# Minibinder variants against the cyanovirin-N homolog of Tuber borchii

The target, a cyanovirin-N homolog: MSYADSSRNAVLTNGGRTLRAECRNADGNWVTSELDLDTCIGNPNGFLGWGMQNFSHSSEDIKLEEGGRKLTCRPKTVDGGFRERQGIDLNRIQNVNGRLVFQ

The starting design, a 69-residue minibinder: QPARLLFDFSANAKKDFNSPAERAEYIQTLLALLEKARRRGQVSRAEYRRQKRRLEAYLREAERLLAAQ

Folding the sequences together gives this model.
């Protein structure tokens, strides 16, 4: 259960902090929608987590994978190092009538 | 963003990891964040207890897998 079930052409913009996709609305029309992932994803000590903020401020090489269903990057730890590439399933982003929403 | 979606660290507890050790470290990081949020008044006492119980249950499972050799 993900926005990707009813959306297409998902990309990252603004250096990887923004998710943009064409989302199918309740009328069956495709609507372009954006979500600033820095409002809902953070970097807890070199990991990725929901309900946090600003992951992109301390992350490198931010990518969408698995057809837009997974966000990956190299987040910095508190001591300035890196972990193995981290990922987070975008299953907390839903398409609500053509709008991308963190739920 | 609805405020109820912020400071819900335990919602992250089912995230997939490559190893039980990495999962345990992540959960310990979440517990530290939850404690910080409690000290700052960002979560209620009831919500703190709910999240702590959930995170500790996931941590015990990760530790059990580590101990299983």
């Amino acid at each position: 259960m993900s926005y990707a079930d009813s959306s297409r052409n998902a990309v990252l913009t603004n250096g990887g902090r923004t998710l943009r996709a064409e989302c199918r609305n309740a009328d069956g029309n495709w609507v372009t929608s954006e979500l600033d992932l820095d409002t809902c994803i953070g970097n807890p000590n070199g990991f990725l987590g929901w309900g946090m903020q600003n992951f992109s401020h301390s992350s490198e090489d931010i990518k969408l994978e698995e057809g837009g269903r997974k966000l990956t990057c190299r987040p910095k730890t508190v001591d300035g190092g890196f972990r193995e590439r981290q990922g987070i399933d975008l299953n907390r982003i839903q398409n609500v009538n053509g709008r991308l929403v963190f739920q | 963003q609805p405020a109820r979606l912020l400071f819900d660290f335990s919602a992250n507890a089912k995230k997939d990891f490559n190893s039980p050790a990495e999962r345990a470290e992540y959960i310990q990081t979440l517990l530290a964040l939850l404690e910080k949020a409690r000290r700052r008044g960002q979560v209620s006492r009831a919500e703190y207890r709910r999240q702590k119980r959930r995170l500790e249950a996931y941590l015990r499972e990760a530790e059990r897998l580590l101990a299983a050799q």

The site combined a largely hydrophobic target loop, from Pro44 to Met52, with a more polar stretch from Arg83 to Arg92 and the strand residue Phe102. The binder met it with two helices, their connecting loop and an N-terminal loop.

All structures and binding changes here were computed predictions, not measurements. Each round was compared with the reference, the best design up to that point.

## Round 1: Aspartate in place of Asn12, glutamine in place of Lys15

The predicted effect of these mutations on binding was negative. Asn12, in helix 1, had rested against target Gly49 and Trp50 and hydrogen-bonded to the Trp50 backbone; aspartate only grazed Trp50. In the connecting loop, glutamine kept lysine's contact with target Ile88 but lost its bond to the Gly87 backbone. Neither mutation could be blamed alone.

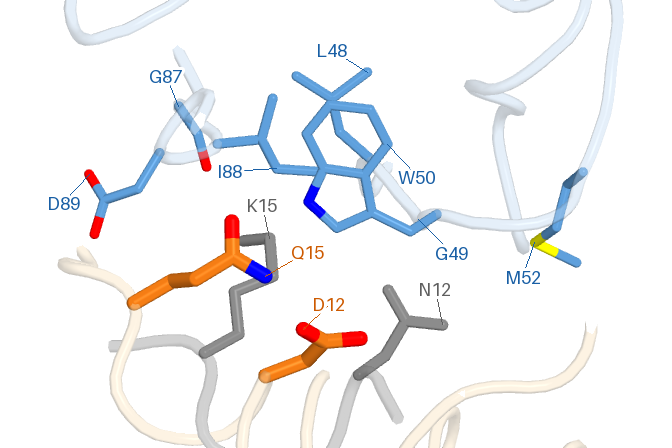
Aspartate and glutamine (new, orange) in place of Asn12 and Lys15 (old, gray), with target Leu48, Gly49, Trp50, Gly87 and Ile88 (blue). In every panel, a dashed line is a polar contact in that particular model; the discussion ignores those that don't recur across predictions.

## Round 2: Isoleucine in place of Leu5, asparagine in place of Leu6

Against this pair, the reference held the advantage in modelled binding. In the N-terminal loop, Leu5 had touched target Phe102 and Gln103, and Leu6 target Gly51. Neither replacement found a lasting contact, and binder Phe7, settling onto target Trp50, Gly51 and Arg92, apparently did not compensate.

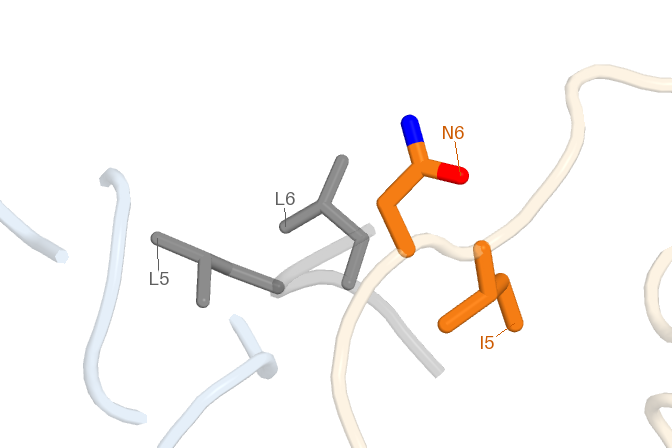
Isoleucine and asparagine in place of Leu5 and Leu6, with the old binder overlaid on the new pose.

## Round 3: Tyrosine in place of Gln1

This mutation counted as neutral for predicted binding and was not kept. The terminal glutamine had hydrogen-bonded to target Thr39 and touched Phe102. Tyrosine lay against both and reached target Leu35, plausibly an even trade of a polar bond for ring packing.

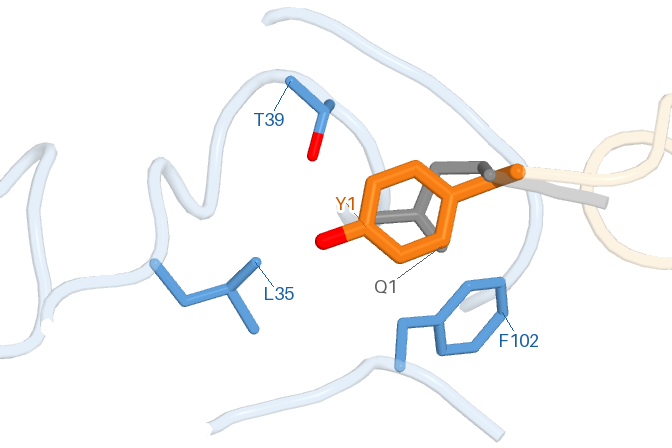
Tyrosine in place of Gln1, with target Leu35, Thr39 and Phe102.

## Round 4: Phenylalanine in place of Asn12

The computed effect of phenylalanine on binding was neutral, and the reference stood. The ring could not reproduce asparagine's bond to the target Trp50 backbone and found no stable partner. The binder shifted, bringing its Leu5 onto target Trp50 and Gly51, which may have offset the loss.

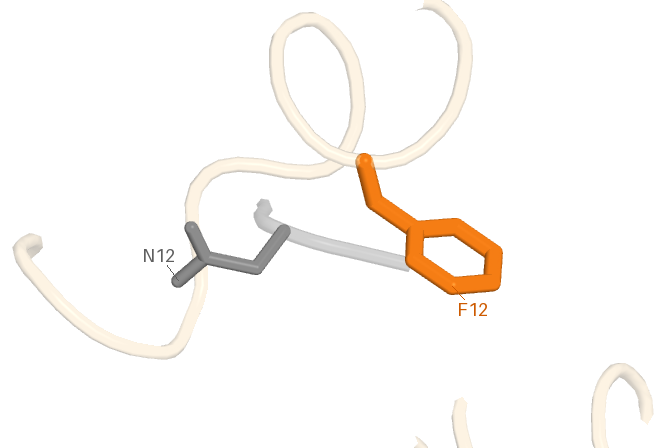
Phenylalanine in place of Asn12, with the old binder overlaid on the new pose.

## Round 5: Tryptophan in place of Gln1

Between tryptophan and the reference, predicted binding favored the reference. Unlike tyrosine, the larger ring made no persistent contact, and binder Leu5 and Leu6 left target Phe102 and Gly51. The surface near target Thr39 perhaps accommodated one ring more readily than two.

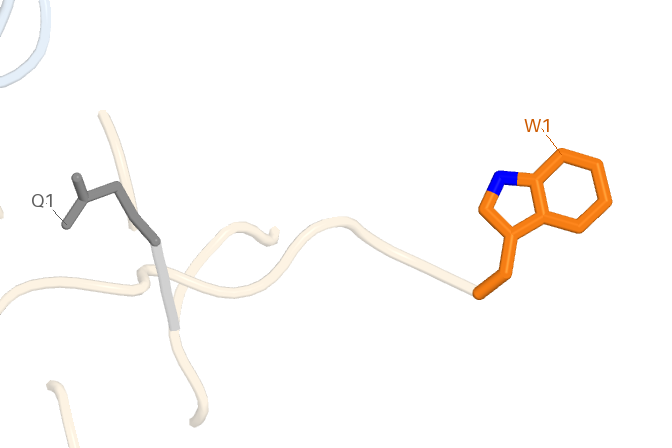
Tryptophan in place of Gln1, with the old binder overlaid on the new pose.

## Round 6: Phenylalanine in place of Tyr26

This mutation was a winner for predicted binding and entered the reference. Tyr26, in helix 2, had packed against target Phe47 and hydrogen-bonded to the Leu48 backbone. Lacking the hydroxyl, phenylalanine met both target Pro44 and Phe47, natural partners for an aromatic ring. Binder Phe7 also gained target Arg92 and Phe102, so the benefit may not have been wholly local.

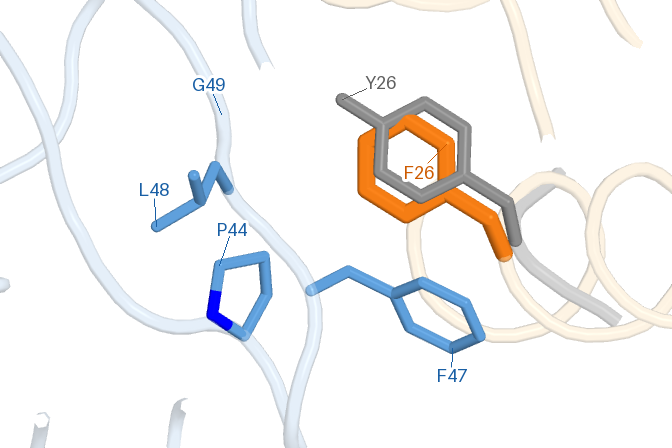
Phenylalanine in place of Tyr26, with target Pro44, Phe47, Leu48 and Gly49.

## Round 7: Valine in place of Phe26

The effect of valine on modelled binding was strongly negative. The binder could no longer be placed reliably, leaving no new contacts to inspect. A short, branched side chain probably could not span target Pro44 and Phe47 as the ring had, and valine also suits helices poorly.

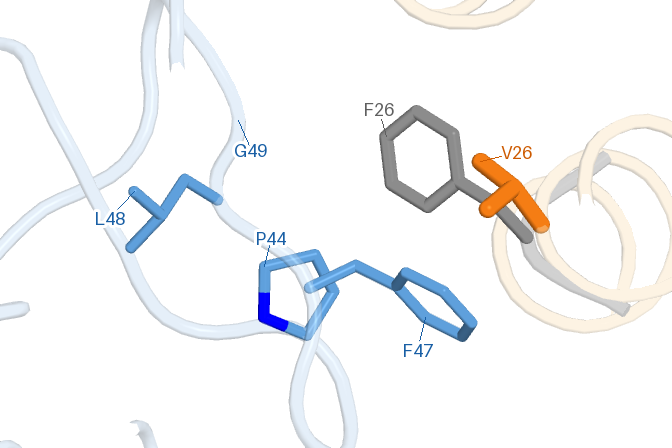
Valine in place of Phe26, with target Pro44, Phe47, Leu48 and Gly49.

## Round 8: Methionine in place of Glu25

Compared with methionine, the reference had the advantage in predicted binding. Glu25, in helix 2, had both leaned on target Phe47 and formed a salt bridge with Arg83. Methionine preserved only the packing, and the binder shifted, suggesting that the charge pair helped position the helix.

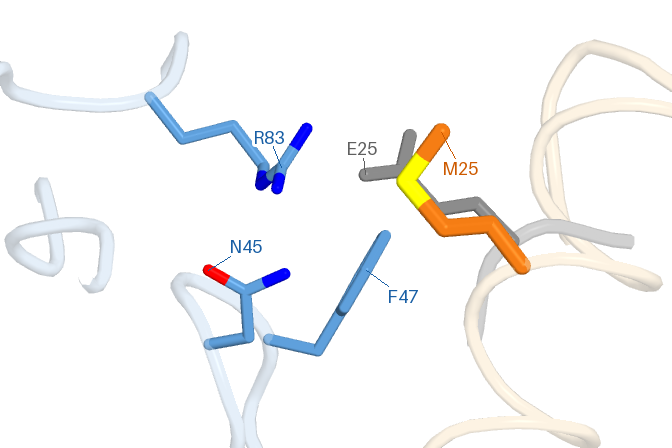
Methionine in place of Glu25, with target Asn45, Phe47 and Arg83.

## Round 9: Arginine in place of Lys15

Arginine came out a loser for computed binding. In this reference, lysine bonded to the target Leu48 backbone and touched Ile88; arginine did both and added a bond to the Gly87 backbone. The cost may have lain elsewhere, since binder Phe7 left target Arg92 and Phe102, and binder Phe9 left target Met52.

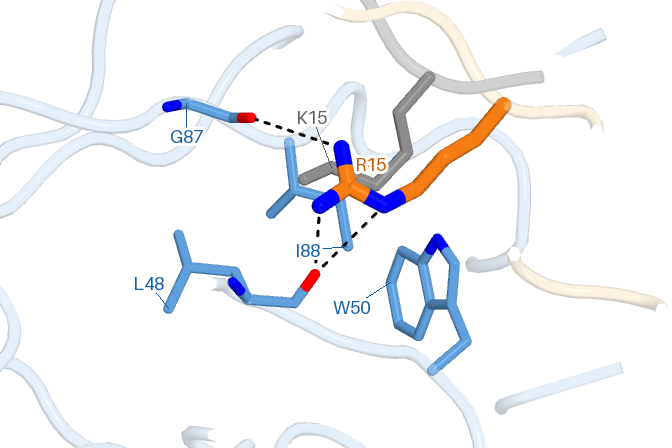
Arginine in place of Lys15, with target Leu48, Trp50, Gly87 and Ile88.

## Round 10: Tyrosine in place of Phe7, glutamine in place of Lys15

The pair's predicted effect on binding was neutral, and neither mutation was kept. Tyrosine gave up the contacts of Phe7 with target Trp50, Gly51, Arg92 and Phe102, but binder Leu5 and Leu6 returned to part of that surface, possibly standing in. Glutamine retained lysine's contacts with target Leu48 and Ile88, which evidently needed no positive charge.

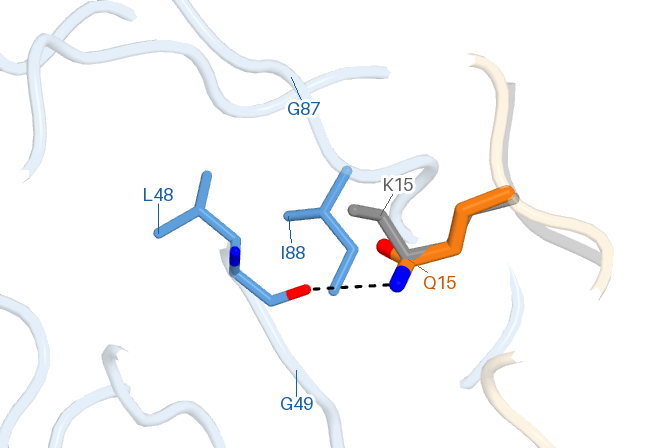
Glutamine in place of Lys15, with target Leu48, Gly49, Gly87 and Ile88.

## Round 11: Glutamate in place of Ala11, isoleucine in place of Thr29

Against the reference, this variant had a large advantage in predicted binding, and both mutations were carried forward. Ala11, in helix 1, had scarcely reached target Arg92, whereas glutamate formed a salt bridge with it. In helix 2, Thr29 had touched target Pro44, while the more hydrophobic isoleucine lay against target Phe47. Both changes made chemical sense, but their shares of the gain could not be separated.

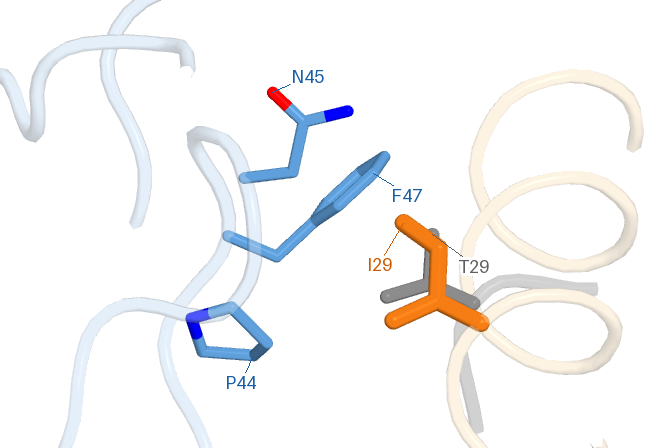
Isoleucine in place of Thr29, with target Pro44, Asn45 and Phe47.

## Round 12: Leucine in place of Glu22

Leucine rated as neutral for modelled binding and was not adopted. Glu22, in helix 2, had touched target Phe47 and hydrogen-bonded to Gln86, but sat near the like-charged target Glu84. Leucine packed against Phe47 and Glu84, so relief of repulsion may have balanced the lost bond. Binder Lys15 also exchanged target Ile88 for a salt bridge with Asp89.

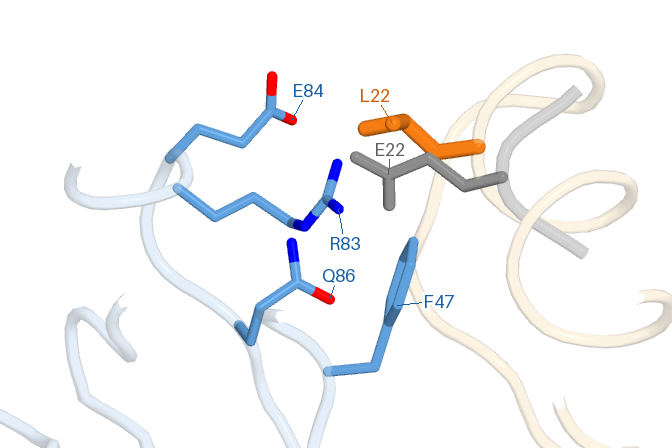
Leucine in place of Glu22, with target Phe47, Arg83, Glu84 and Gln86.

## Round 13: Glutamate in place of Asn18, leucine in place of Glu22

Together these mutations had a negative effect on predicted binding. Asn18, in the connecting loop, had touched target Glu84 and bonded to the Arg85 backbone. Glutamate held no regular contact, while leucine stayed on target Phe47. Because leucine alone had been neutral, the new glutamate was the likelier cause, perhaps through repulsion from target Glu84.

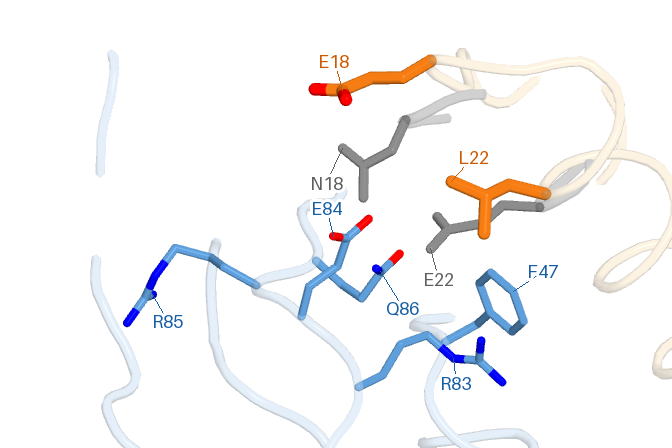
Glutamate and leucine in place of Asn18 and Glu22, with target Phe47 and Arg83 through Gln86.

## Round 14: Tyrosine in place of Asp16

Set against tyrosine, the reference had a wide advantage in computed binding. Asp16 had only brushed target Gly87, yet the variant found no dependable placement. The contacts did not explain so large a loss; aspartate may have shaped the connecting loop, or the ring may have lacked room.

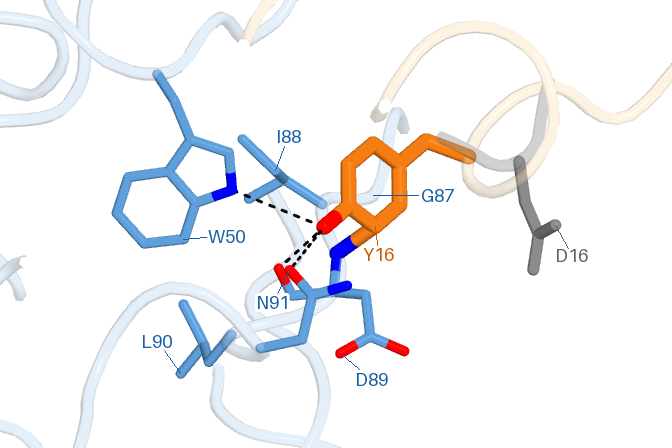
Tyrosine in place of Asp16, with target Trp50 and Gly87 through Asn91.

## Round 15: Leucine in place of Phe9

This mutation was a narrow winner for predicted binding and joined the reference. Phe9, in helix 1, had rested on target Met52, which the smaller leucine hardly reached. Reduced contact did not account for the slight gain, though leucine's preference for helices may have helped.

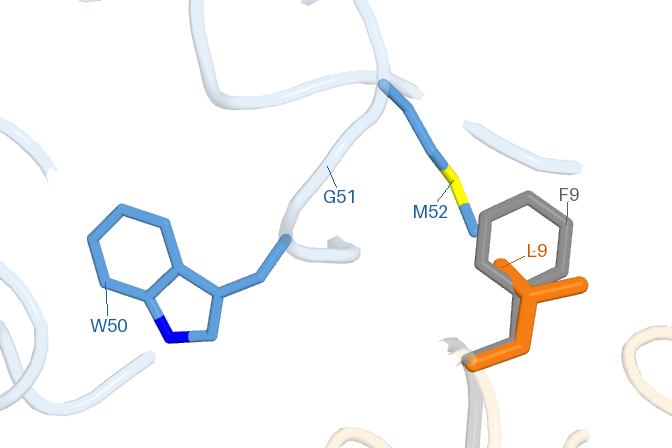
Leucine in place of Phe9, with target Trp50, Gly51 and Met52.

## Round 16: Tyrosine in place of Phe26

The modelled effect on binding of restoring tyrosine was neutral, so phenylalanine stayed. Tyrosine kept target Pro44 and Phe47 and added the Leu48 backbone bond, while binder Lys15 lost target Ile88. The starting tyrosine had lacked the Pro44 contact, which suggested that the ring's seating mattered more than its hydroxyl.

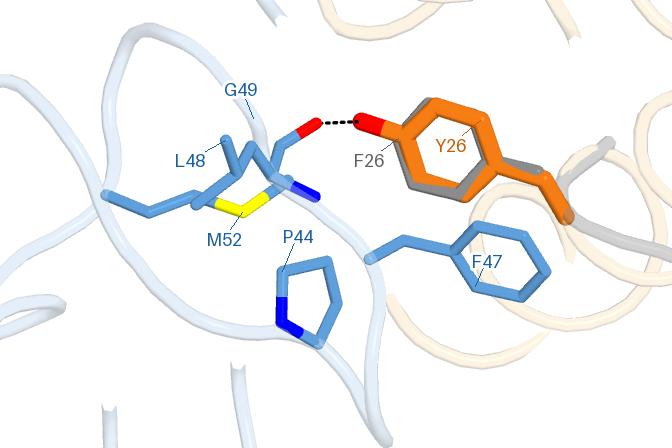
Tyrosine in place of Phe26, with target Pro44, Phe47, Leu48, Gly49 and Met52.

## Round 17: Tryptophan in place of Glu25

Between tryptophan and the reference, predicted binding heavily favored the reference. No trustworthy bound arrangement emerged. Like methionine, tryptophan could not form a salt bridge with target Arg83, and its bulk may also have disrupted the packing around target Phe47.

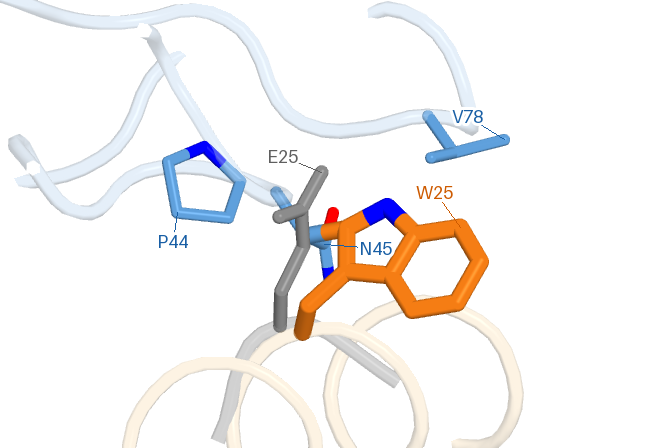
Tryptophan in place of Glu25, with target Pro44, Asn45 and Val78 and the old binder overlaid on the new pose.

## The best design and the target's preferences

The best design of the series: QPARLLFDLSENAKKDFNSPAERAEFIQILLALLEKARRRGQVSRAEYRRQKRRLEAYLREAERLLAAQ

It carried leucine in place of Phe9, glutamate in place of Ala11, phenylalanine in place of Tyr26 and isoleucine in place of Thr29. Its predicted binding ranked far above that of the start, and its interface was modelled with confidence.

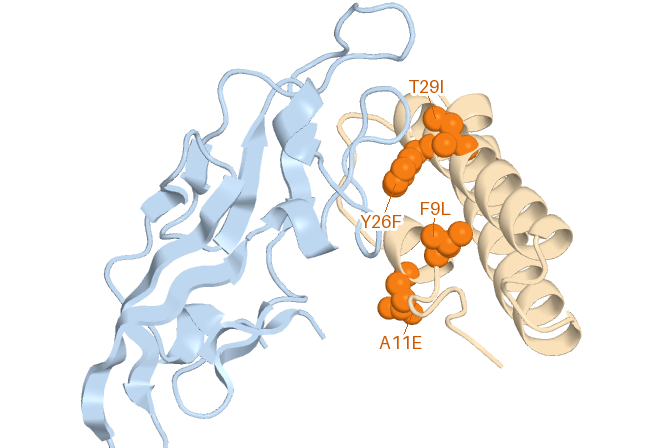
The whole final complex, target pale blue and binder pale orange, with side chains that differ from the start as orange spheres.

The predictions favored a binder that gathered helix 2 around target Phe47, with an aromatic ring at position 26 also reaching target Pro44, and glutamate at 25 pairing with target Arg83. They strongly favored the combination of isoleucine at 29, on that same Phe47, and glutamate at 11, opposite target Arg92. Binder Phe7 covered target Trp50 and Phe102, while binder Asn12 and Asn18 bonded to the target backbone, although positions 7 and 12 each tolerated a replacement.

The predictions disfavored valine at binder position 26, uncharged hydrophobic residues at 25, tyrosine at 16, arginine at 15, tryptophan at 1, the paired replacement of leucines 5 and 6, and probably an acid at 18 beside target Glu84.